# Antibody substitutions against a Hyphomonas pacifica sterol-binding protein

The target is a sterol-binding protein from Hyphomonas pacifica.

Target sequence: MDLAELTAKADSAVEPGGDFTKKVKFDFGDVGKLFIDGAAGKADNSDGDADATIKVTWDDFVKIAQGAMDPTMAFMQGKLKVEGDMSVAMQLQSLMKKFA

Starting antibody Fv, numbered sequentially along each chain: VH: QVQLVQSGAEVKKPGASVKVSCKASGYTFTYYINNWVRQATGQGLEWMGGMLEPRGLIGYAQKFQGRVTMTTNTAISTAYMELSSLRSEDTAVYYCVRERFNLWNLKDKEEVEPWGQGTLVTVSS VL: QSVLTQPPSASGTPGQRVTISCSGSSSNIGYGFVSWYQQLPGTAPKLLIYSNDNRPSGVPDRFSGSKSGTSASLAIGGLQSEDEADYYCAALWFSQQLHYVFGGGTRLTVL

This is the structural model for those sequences.
Amino acid sequence: MDLAELTAKADSAVEPGGDFTKKVKFDFGDVGKLFIDGAAGKADNSDGDADATIKVTWDDFVKIAQGAMDPTMAFMQGKLKVEGDMSVAMQLQSLMKKFA
Amino acid sequence: QVQLVQSGAEVKKPGASVKVSCKASGYTFTYYINNWVRQATGQGLEWMGGMLEPRGLIGYAQKFQGRVTMTTNTAISTAYMELSSLRSEDTAVYYCVRERFNLWNLKDKEEVEPWGQGTLVTVSS
Amino acid sequence: QSVLTQPPSASGTPGQRVTISCSGSSSNIGYGFVSWYQQLPGTAPKLLIYSNDNRPSGVPDRFSGSKSGTSASLAIGGLQSEDEADYYCAALWFSQQLHYVFGGGTRLTVL
């Protein structure tokens, strides 16, 4: 899976009027960004302002999505960092399950 | 079995400080929130503050900000709560409480985690 | 500074289903995770429900939790005399720090 495929999955998974209404950004460093606008029901690769930013390497993100790395452990070890509203980041649970 | 054992009852004068300890045993979880909650006689539960272990992300209830300090000694699995500038209205039972933390994975089934037995702190002149 | 509102009392007869409400706001229950605690007279509280609707091992399945919008609810089915206790909702959420708040409690009487 590459970033373009992930972005397409995220865009399909987030619908207007769904449970997630905030803005979240994944920052994969040099690989790029995934920006999710929950209210608009879309995702792209823009670098906009978000309610929460999740900083993680692409390789670690892929491991988390595949179930090979525990996201709670990654957060506690600093491999995954959350900037901004942590409660917004935690609301991503159902979306993260769809990236498997 | 999971167990939280607190230090014994204390009698303090107004203006003093108290430090309550809470030793954990039987826990297999590495990541948890350690909370301190108090209850005056005939009153409800009042959260004082908590710390996300081992990351150390901390929060204090605004009412206690500046008077409460929470620390841990992980080598002996012990958490501490210190409350300074005691007043008579601080007379209460003080409980330590742990809960498991998950970022994106809610546990399907957790064992019942007992609270600490409570520590009565009496503030009187 | 959010406050969770519970009715101060509730009652039911054995065998009935009782619900206890917990009203909050978008900043606490709306974003956060709800727990429910039972406190029998003279004892420390005991966890009944965590993460909105999960039951720990050893808690009977007649206890259930739910969350909708800015409110949460504890349901007790098949009410028994030993269910007479105080019940507290609590909300956990994160902003720039850890936040946790208890409701005022509900005294349940089994008639």

All structures here are computer models of the antibody with its target, and every binding outcome is a prediction drawn from them rather than a measurement.

## Heavy-chain leucine 52 to tyrosine

The starting design is the first parent, and this candidate changes its heavy-chain leucine 52 to tyrosine. The leucine, in CDR-H2, rests against target Met76.

Computed binding goes down, and the parent stays. The candidate has no reliable pose, so its contacts cannot be read. A long aromatic side chain may fit poorly where leucine meets the methionine.

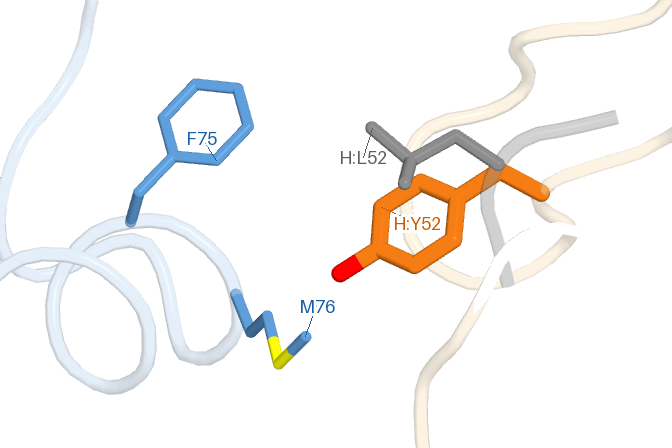
Heavy-chain leucine 52 to tyrosine near target Phe75 and Met76, with the old side chain gray, the new one orange and target residues blue. The close-ups each come from a single predicted structure, whose polar contacts are dashed; some don't hold up in repeat predictions, and the text doesn't count them.

## Heavy-chain tyrosine 31 to threonine

In CDR-H1, heavy-chain Tyr31 lies against target Thr72, Met73 and Met76. Here it becomes threonine.

Computed binding is essentially unchanged, and the parent is kept. Threonine still reaches Thr72 and Met76 but not Met73. The pose shifts, trading contacts elsewhere, and new light-chain contacts with target Met86 may help offset the losses.

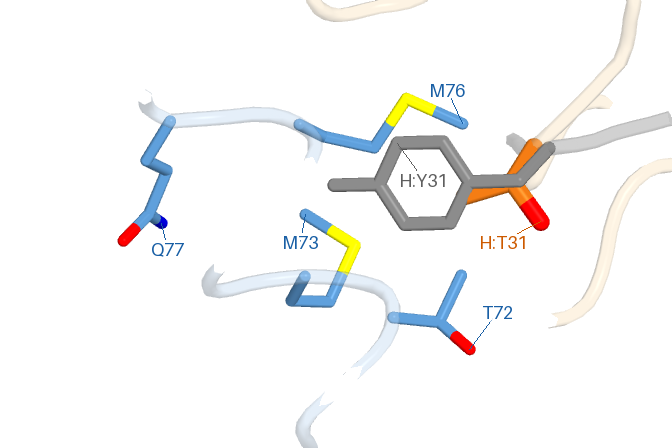
Heavy-chain tyrosine 31 to threonine, with target Thr72, Met73, Met76 and Gln77.

## Heavy-chain leucine 52 to isoleucine

This candidate changes heavy-chain leucine 52, which touches target Met76, to isoleucine.

The substitution is computed to be unfavorable and is dropped. Again the model cannot place the antibody with confidence. Isoleucine matches leucine in size but branches closer to the backbone, so together with the tyrosine result this suggests that shape matters here.

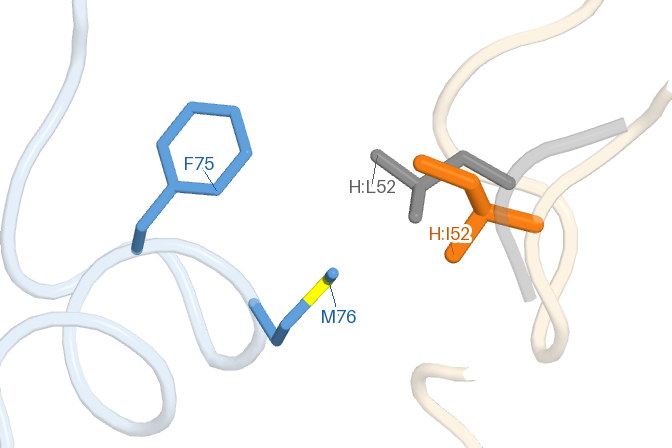
Heavy-chain leucine 52 to isoleucine, laid onto the parent's pose beside target Phe75 and Met76.

## Heavy-chain arginine 55 to lysine

Heavy-chain Arg55, in CDR-H2, leans on target Phe75. The substitution is to lysine.

Computed binding goes up, and this candidate becomes the parent. Lys55 touches both Phe75 and Met76, while heavy-chain Leu106 gains target Met96 and Lys97 and heavy-chain Leu103 leaves Phe75. Lysine keeps the positive charge, and its slimmer tip may let its hydrocarbon stem settle along these nonpolar residues.

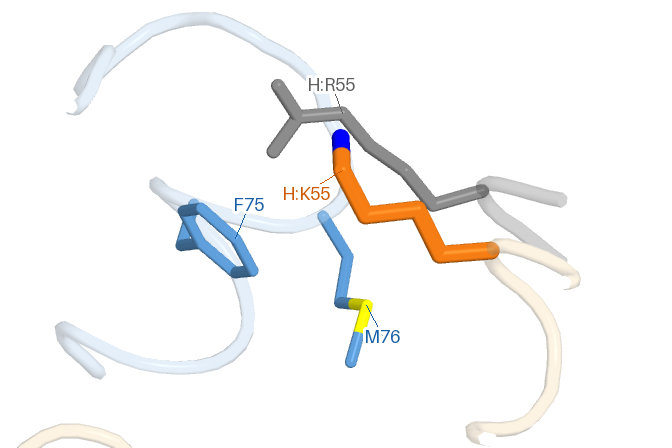
Heavy-chain arginine 55 to lysine, with target Phe75 and Met76.

## Heavy-chain glutamate 53 to isoleucine

Next, heavy-chain glutamate 53 changes to isoleucine. This CDR-H2 glutamate only grazes target Met76.

The change is computed to be favorable and is carried forward. Isoleucine also only grazes Met76, so contacts do not explain the gain. Removing a charge beside a nonpolar patch may help.

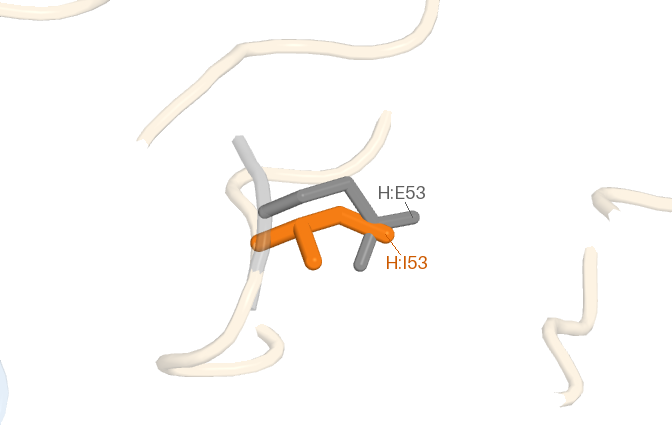
Heavy-chain glutamate 53 to isoleucine, with no target residue close enough to draw.

## Heavy-chain lysine 107 to arginine

Heavy-chain Lys107 sits in CDR-H3 and has no lasting contact with the target. This candidate puts arginine there.

Computed binding goes down sharply, so the parent stands. Arginine finds no steady partner either. Heavy-chain Trp104 gains target Ile64 but loses Met90 and Gln93, and heavy-chain Lys55 loses a hydrogen bond that it makes in the parent to the backbone of target Phe75. The harm seems indirect, perhaps through an altered loop position.

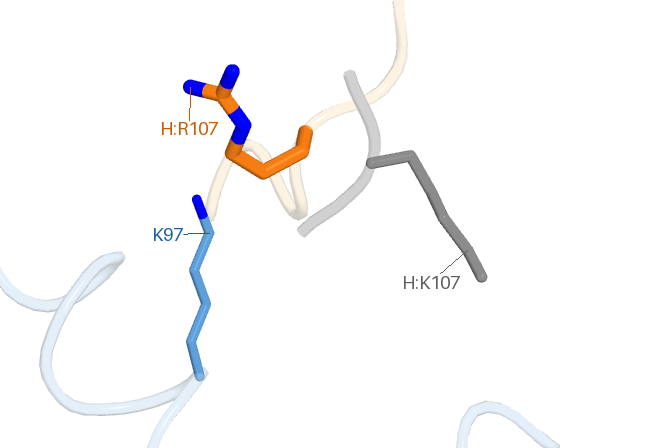
Heavy-chain lysine 107 to arginine, with target Lys97.

## Heavy-chain asparagine 105 to isoleucine and glutamate 111 to valine

This candidate changes heavy-chain asparagine 105 to isoleucine and glutamate 111 to valine, both in CDR-H3. Asn105 rests on target Gln93, while Glu111 makes no regular target contact.

The pair is computed to be unfavorable and is set aside. Ile105 touches Gln93 and hydrogen-bonds to it through its own backbone, Val111 stays clear of the target, and heavy-chain Leu103 gains target Leu80. These contacts do not account for the decline, and neither substitution can be singled out.

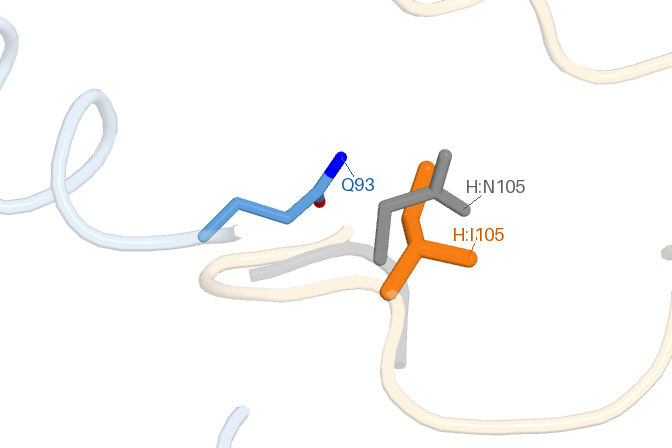
Heavy-chain asparagine 105 to isoleucine, with target Gln93.

## Heavy-chain arginine 100 to serine

Heavy-chain Arg100, near the start of CDR-H3, has no consistent contact with the target. It is replaced by serine.

Computed binding goes down by a large margin, and the arginine stays. Serine also lacks a target partner, yet other loops lose contacts: heavy-chain Tyr31 with target Thr72, heavy-chain Lys55 with the target Phe75 backbone, and light-chain Tyr31 with target Lys22. Arg100 may help hold the binding loops in position.

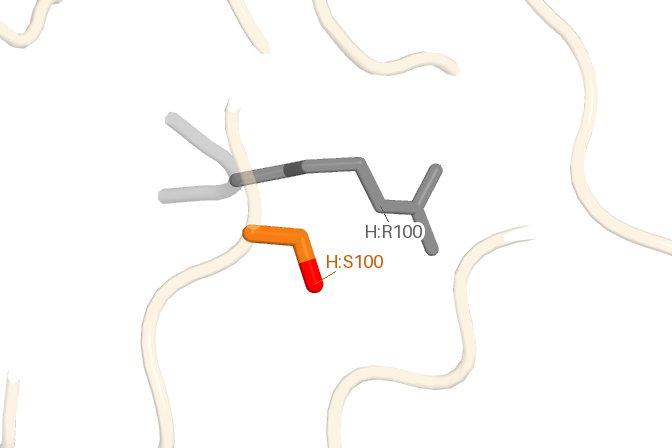
Heavy-chain arginine 100 to serine, with no target residue within drawing range.

## Heavy-chain valine 112 to threonine

Toward the other end of CDR-H3, heavy-chain valine 112 changes to threonine. The valine does not steadily touch the target.

This substitution is computed to be unfavorable, leaving the parent in place. Thr112 stays off the target too. Light-chain Phe33 gains target Gln91, while light-chain Tyr31 loses its hydrogen bond to target Lys22. Threonine has nearly valine's shape, so its polar hydroxyl may disturb packing within the antibody.

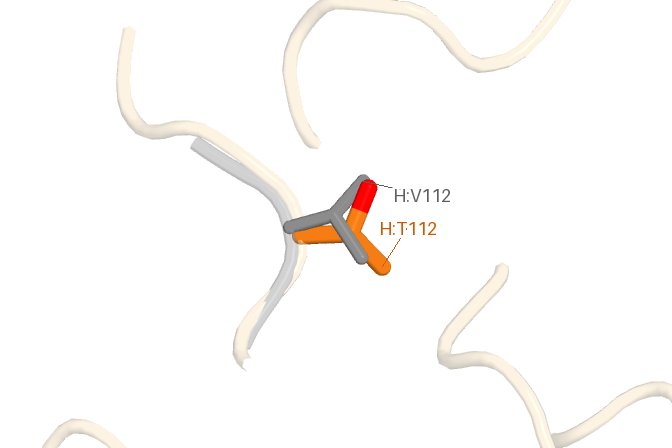
Heavy-chain valine 112 to threonine, with the parent laid onto the new pose and no target residue near enough to draw.

## Heavy-chain proline 54 to glycine, lysine 107 to arginine and aspartate 108 to proline

Here heavy-chain proline 54 changes to glycine, lysine 107 to arginine and aspartate 108 to proline. Pro54, in CDR-H2, sits against target Met76, and the other two have no stable target contact.

Computed binding goes down, and the candidate is not kept. Gly54 only brushes Met76, Arg107 brushes target Gln66 and Gly67, and Pro108 has no steady partner. Arg107 is a plausible contributor, since it is computed to be unfavorable alone, but the glycine and proline may also reshape their loops.

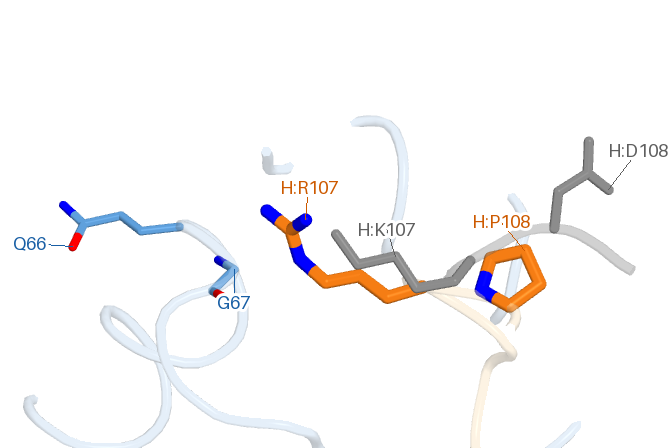
Heavy-chain lysine 107 to arginine and aspartate 108 to proline, with target Gln66 and Gly67.

## Heavy-chain proline 54 to glycine and asparagine 105 to isoleucine

This candidate combines heavy-chain proline 54 to glycine with asparagine 105 to isoleucine. In the parent these residues touch target Met76 and Gln93, respectively.

Together they are computed to be favorable, giving a new parent. Gly54 has little contact with Met76, and the Ile105 backbone hydrogen-bonds to Gln93. Heavy-chain Leu103 gains target Pro71 and Leu80, and heavy-chain Lys107 now bonds to the backbone of target Gly67, although some packing on target Thr72, Met76 and Gln93 is lost.

CDR-H3 may be seated better, but neither substitution is tested alone. Both appear earlier in candidates with lower computed binding, so a poor combination need not rule out its parts.

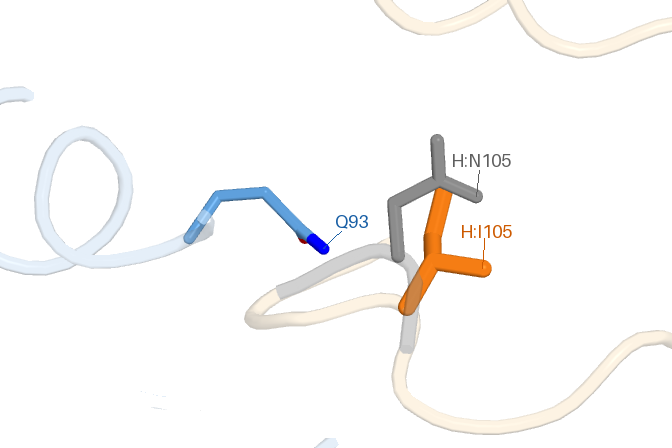
Heavy-chain asparagine 105 to isoleucine, beside target Gln93.

## Heavy-chain tyrosine 31 to glutamate

Heavy-chain Tyr31 now lies against target Met73 and Met76. This candidate changes it to glutamate.

Computed binding goes down steeply, and the tyrosine is retained. Glu31 makes no steady contact and the pose shifts. Heavy-chain Leu52 leaves target Met76, and heavy-chain Lys55 moves from target Phe75 to Met73 and a salt bridge with Asp70. Since neutral threonine is tolerated in an earlier parent, the likely problem is a negative charge facing the methionines.

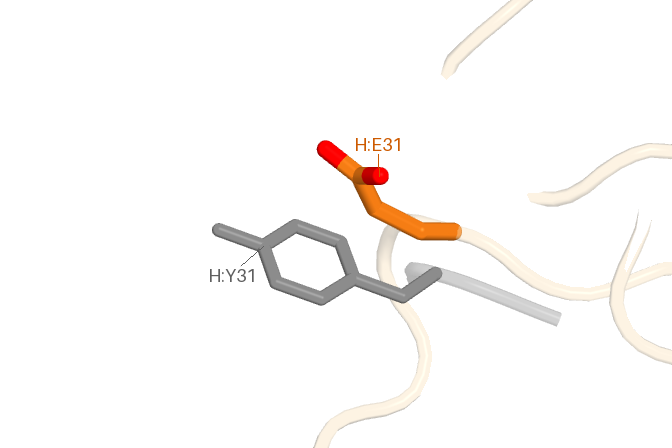
Heavy-chain tyrosine 31 to glutamate, with the parent laid onto the new pose and no target residue close enough to show.

## Heavy-chain leucine 57 to isoleucine and lysine 107 to tyrosine, with light-chain phenylalanine 33 to glutamate

Heavy-chain leucine 57 changes to isoleucine, heavy-chain lysine 107 to tyrosine and light-chain phenylalanine 33 to glutamate. Leu57 skims target Met86, and Lys107 touches target Gly67 and hydrogen-bonds to its backbone. Phe33, in CDR-L1, rests on target Met90 and Gln91.

Computed binding goes up, and all three pass into the new parent. Ile57 still skims Met86, Glu33 keeps only a faint contact with Met90, and heavy-chain Leu103 loses target Pro71. Tyr107 keeps the Gly67 contacts and adds a hydrogen bond to the backbone of target Ala65. Its rigid ring may present a hydrogen-bonding group more steadily than lysine or arginine does, though its own contribution is not isolated.

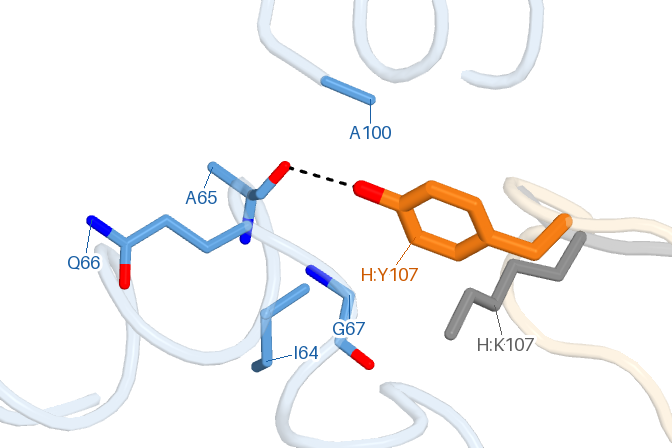
Heavy-chain lysine 107 to tyrosine, with target Ile64, Ala65, Gln66, Gly67 and Ala100.

## Heavy-chain leucine 103 to glycine

In CDR-H3, heavy-chain Leu103 touches target Leu80, and its backbone hydrogen-bonds to target Thr72. The candidate replaces it with glycine.

The substitution is computed to be strongly unfavorable, and the parent remains. Gly103 holds neither contact, and the pose moves. Heavy-chain Phe101 loses target Thr72 and Met86, and heavy-chain Trp104 loses target Ile54, despite new hydrogen bonds from heavy-chain Asn102 to the target. Glycine removes a nonpolar side chain and loosens the backbone, probably unseating its aromatic neighbors.

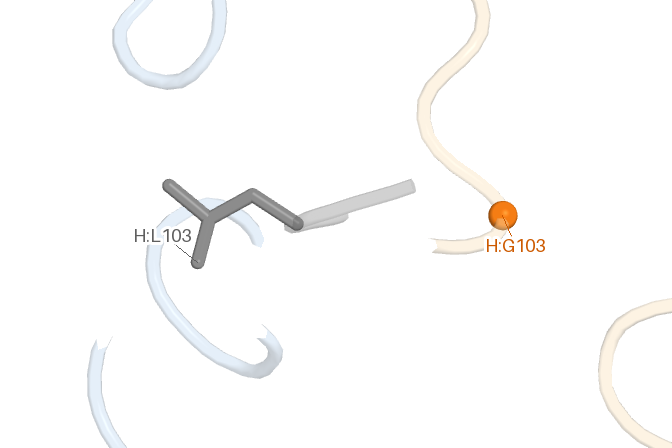
Heavy-chain leucine 103 to glycine, with the parent laid onto the new pose and no target residue near enough to appear.

## Light-chain tryptophan 93 to glutamine

Light-chain Trp93, in CDR-L3, makes only glancing contact with target Ser87. Here it becomes glutamine.

A large drop in computed binding follows, so the tryptophan stays. Gln93 of the light chain has no steady target contact. Light-chain Tyr31 gains packing on target Gln91 but loses its hold on target Asp85, and heavy-chain Tyr31 loses a hydrogen bond to target Gln77. The bulky ring may brace the surrounding loops.

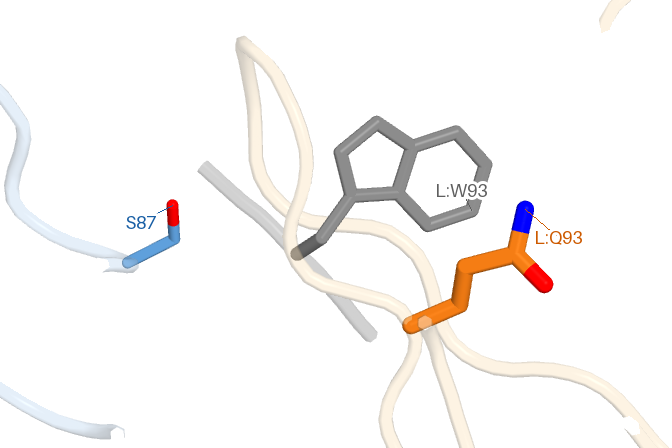
Light-chain tryptophan 93 to glutamine, with target Ser87.

## Heavy-chain glycine 54 to leucine and leucine 106 to glutamine, with light-chain glutamate 33 to glutamine

This candidate changes heavy-chain glycine 54 to leucine, heavy-chain leucine 106 to glutamine and light-chain glutamate 33 to glutamine. Gly54 and Glu33 lightly touch target Met76 and Met90, respectively, while Leu106 nestles against target Pro71, Met96 and Lys97.

The combination is computed to be unfavorable and is dropped. Leu54 packs against Met76 and Gln33 still grazes Met90, but Gln106 only brushes target Ile64, Ala65, Gly67 and Met96. Heavy-chain Tyr107 also loses its bond to Ala65. A polar amide in place of Leu106 is a plausible cause, though the substitutions are not separated.

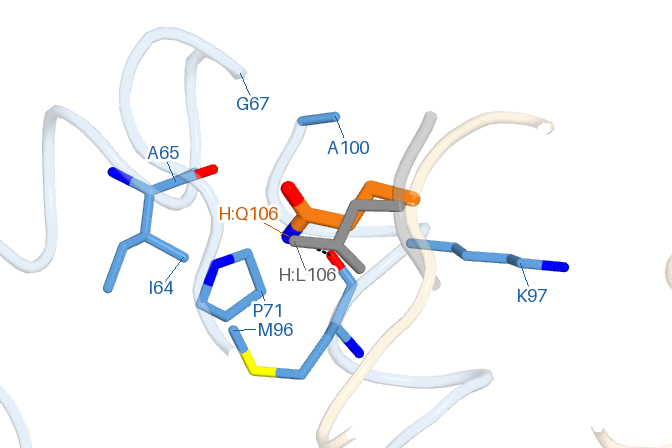
Heavy-chain leucine 106 to glutamine, with target Ile64, Ala65, Gly67, Pro71, Met96, Lys97 and Ala100.

## The final design

The best design is the last parent, with heavy-chain Ile53, Gly54, Lys55, Ile57, Ile105 and Tyr107 and light-chain Glu33. Its computed binding is far above that of the starting design, and its interface is modeled with confidence.

Final sequence: VH: QVQLVQSGAEVKKPGASVKVSCKASGYTFTYYINNWVRQATGQGLEWMGGMLIGKGIIGYAQKFQGRVTMTTNTAISTAYMELSSLRSEDTAVYYCVRERFNLWILYDKEEVEPWGQGTLVTVSS VL: QSVLTQPPSASGTPGQRVTISCSGSSSNIGYGEVSWYQQLPGTAPKLLIYSNDNRPSGVPDRFSGSKSGTSASLAIGGLQSEDEADYYCAALWFSQQLHYVFGGGTRLTVL

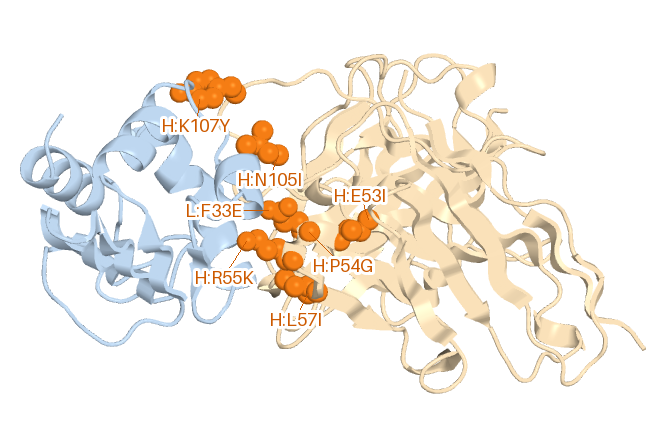
The final complex, with the target pale blue, the antibody pale orange and side chains that differ from the start as orange spheres.

## What this target wants from a binder

The predictions favor large nonpolar side chains in CDR-H3, set against a methionine-rich surface. Heavy-chain Trp104 lies among target Ile54, Pro71, Leu80, Met90, Leu92 and Met96, and heavy-chain Phe101 covers target Thr72, Phe75, Met86 and Met90. Heavy-chain Leu103 and Leu106 extend this packing, and light-chain Phe94 adds to it at target Met86 and Met90. Around target Met73, Phe75 and Met76, the models prefer an uncharged residue at heavy-chain 31, leucine at 52, isoleucine over glutamate at 53 and lysine over arginine at 55.

Polar contacts complete the modeled interface. Heavy-chain Tyr107 bonds to the target backbone at Ala65 and Gly67, heavy-chain Lys109 pairs with target Asp70, and light-chain Tyr31 bonds to target Asp85. The backbones of heavy-chain residues 103 and 105 bond to target Thr72 and Gln93.

The predictions argue against glutamate at heavy-chain 31, tyrosine or isoleucine at 52, glycine at 103, arginine at 107 and, less certainly, glutamine at 106. They also favor keeping heavy-chain Arg100 and Val112 and light-chain Trp93, which have little or no target contact but appear to support the loops that do.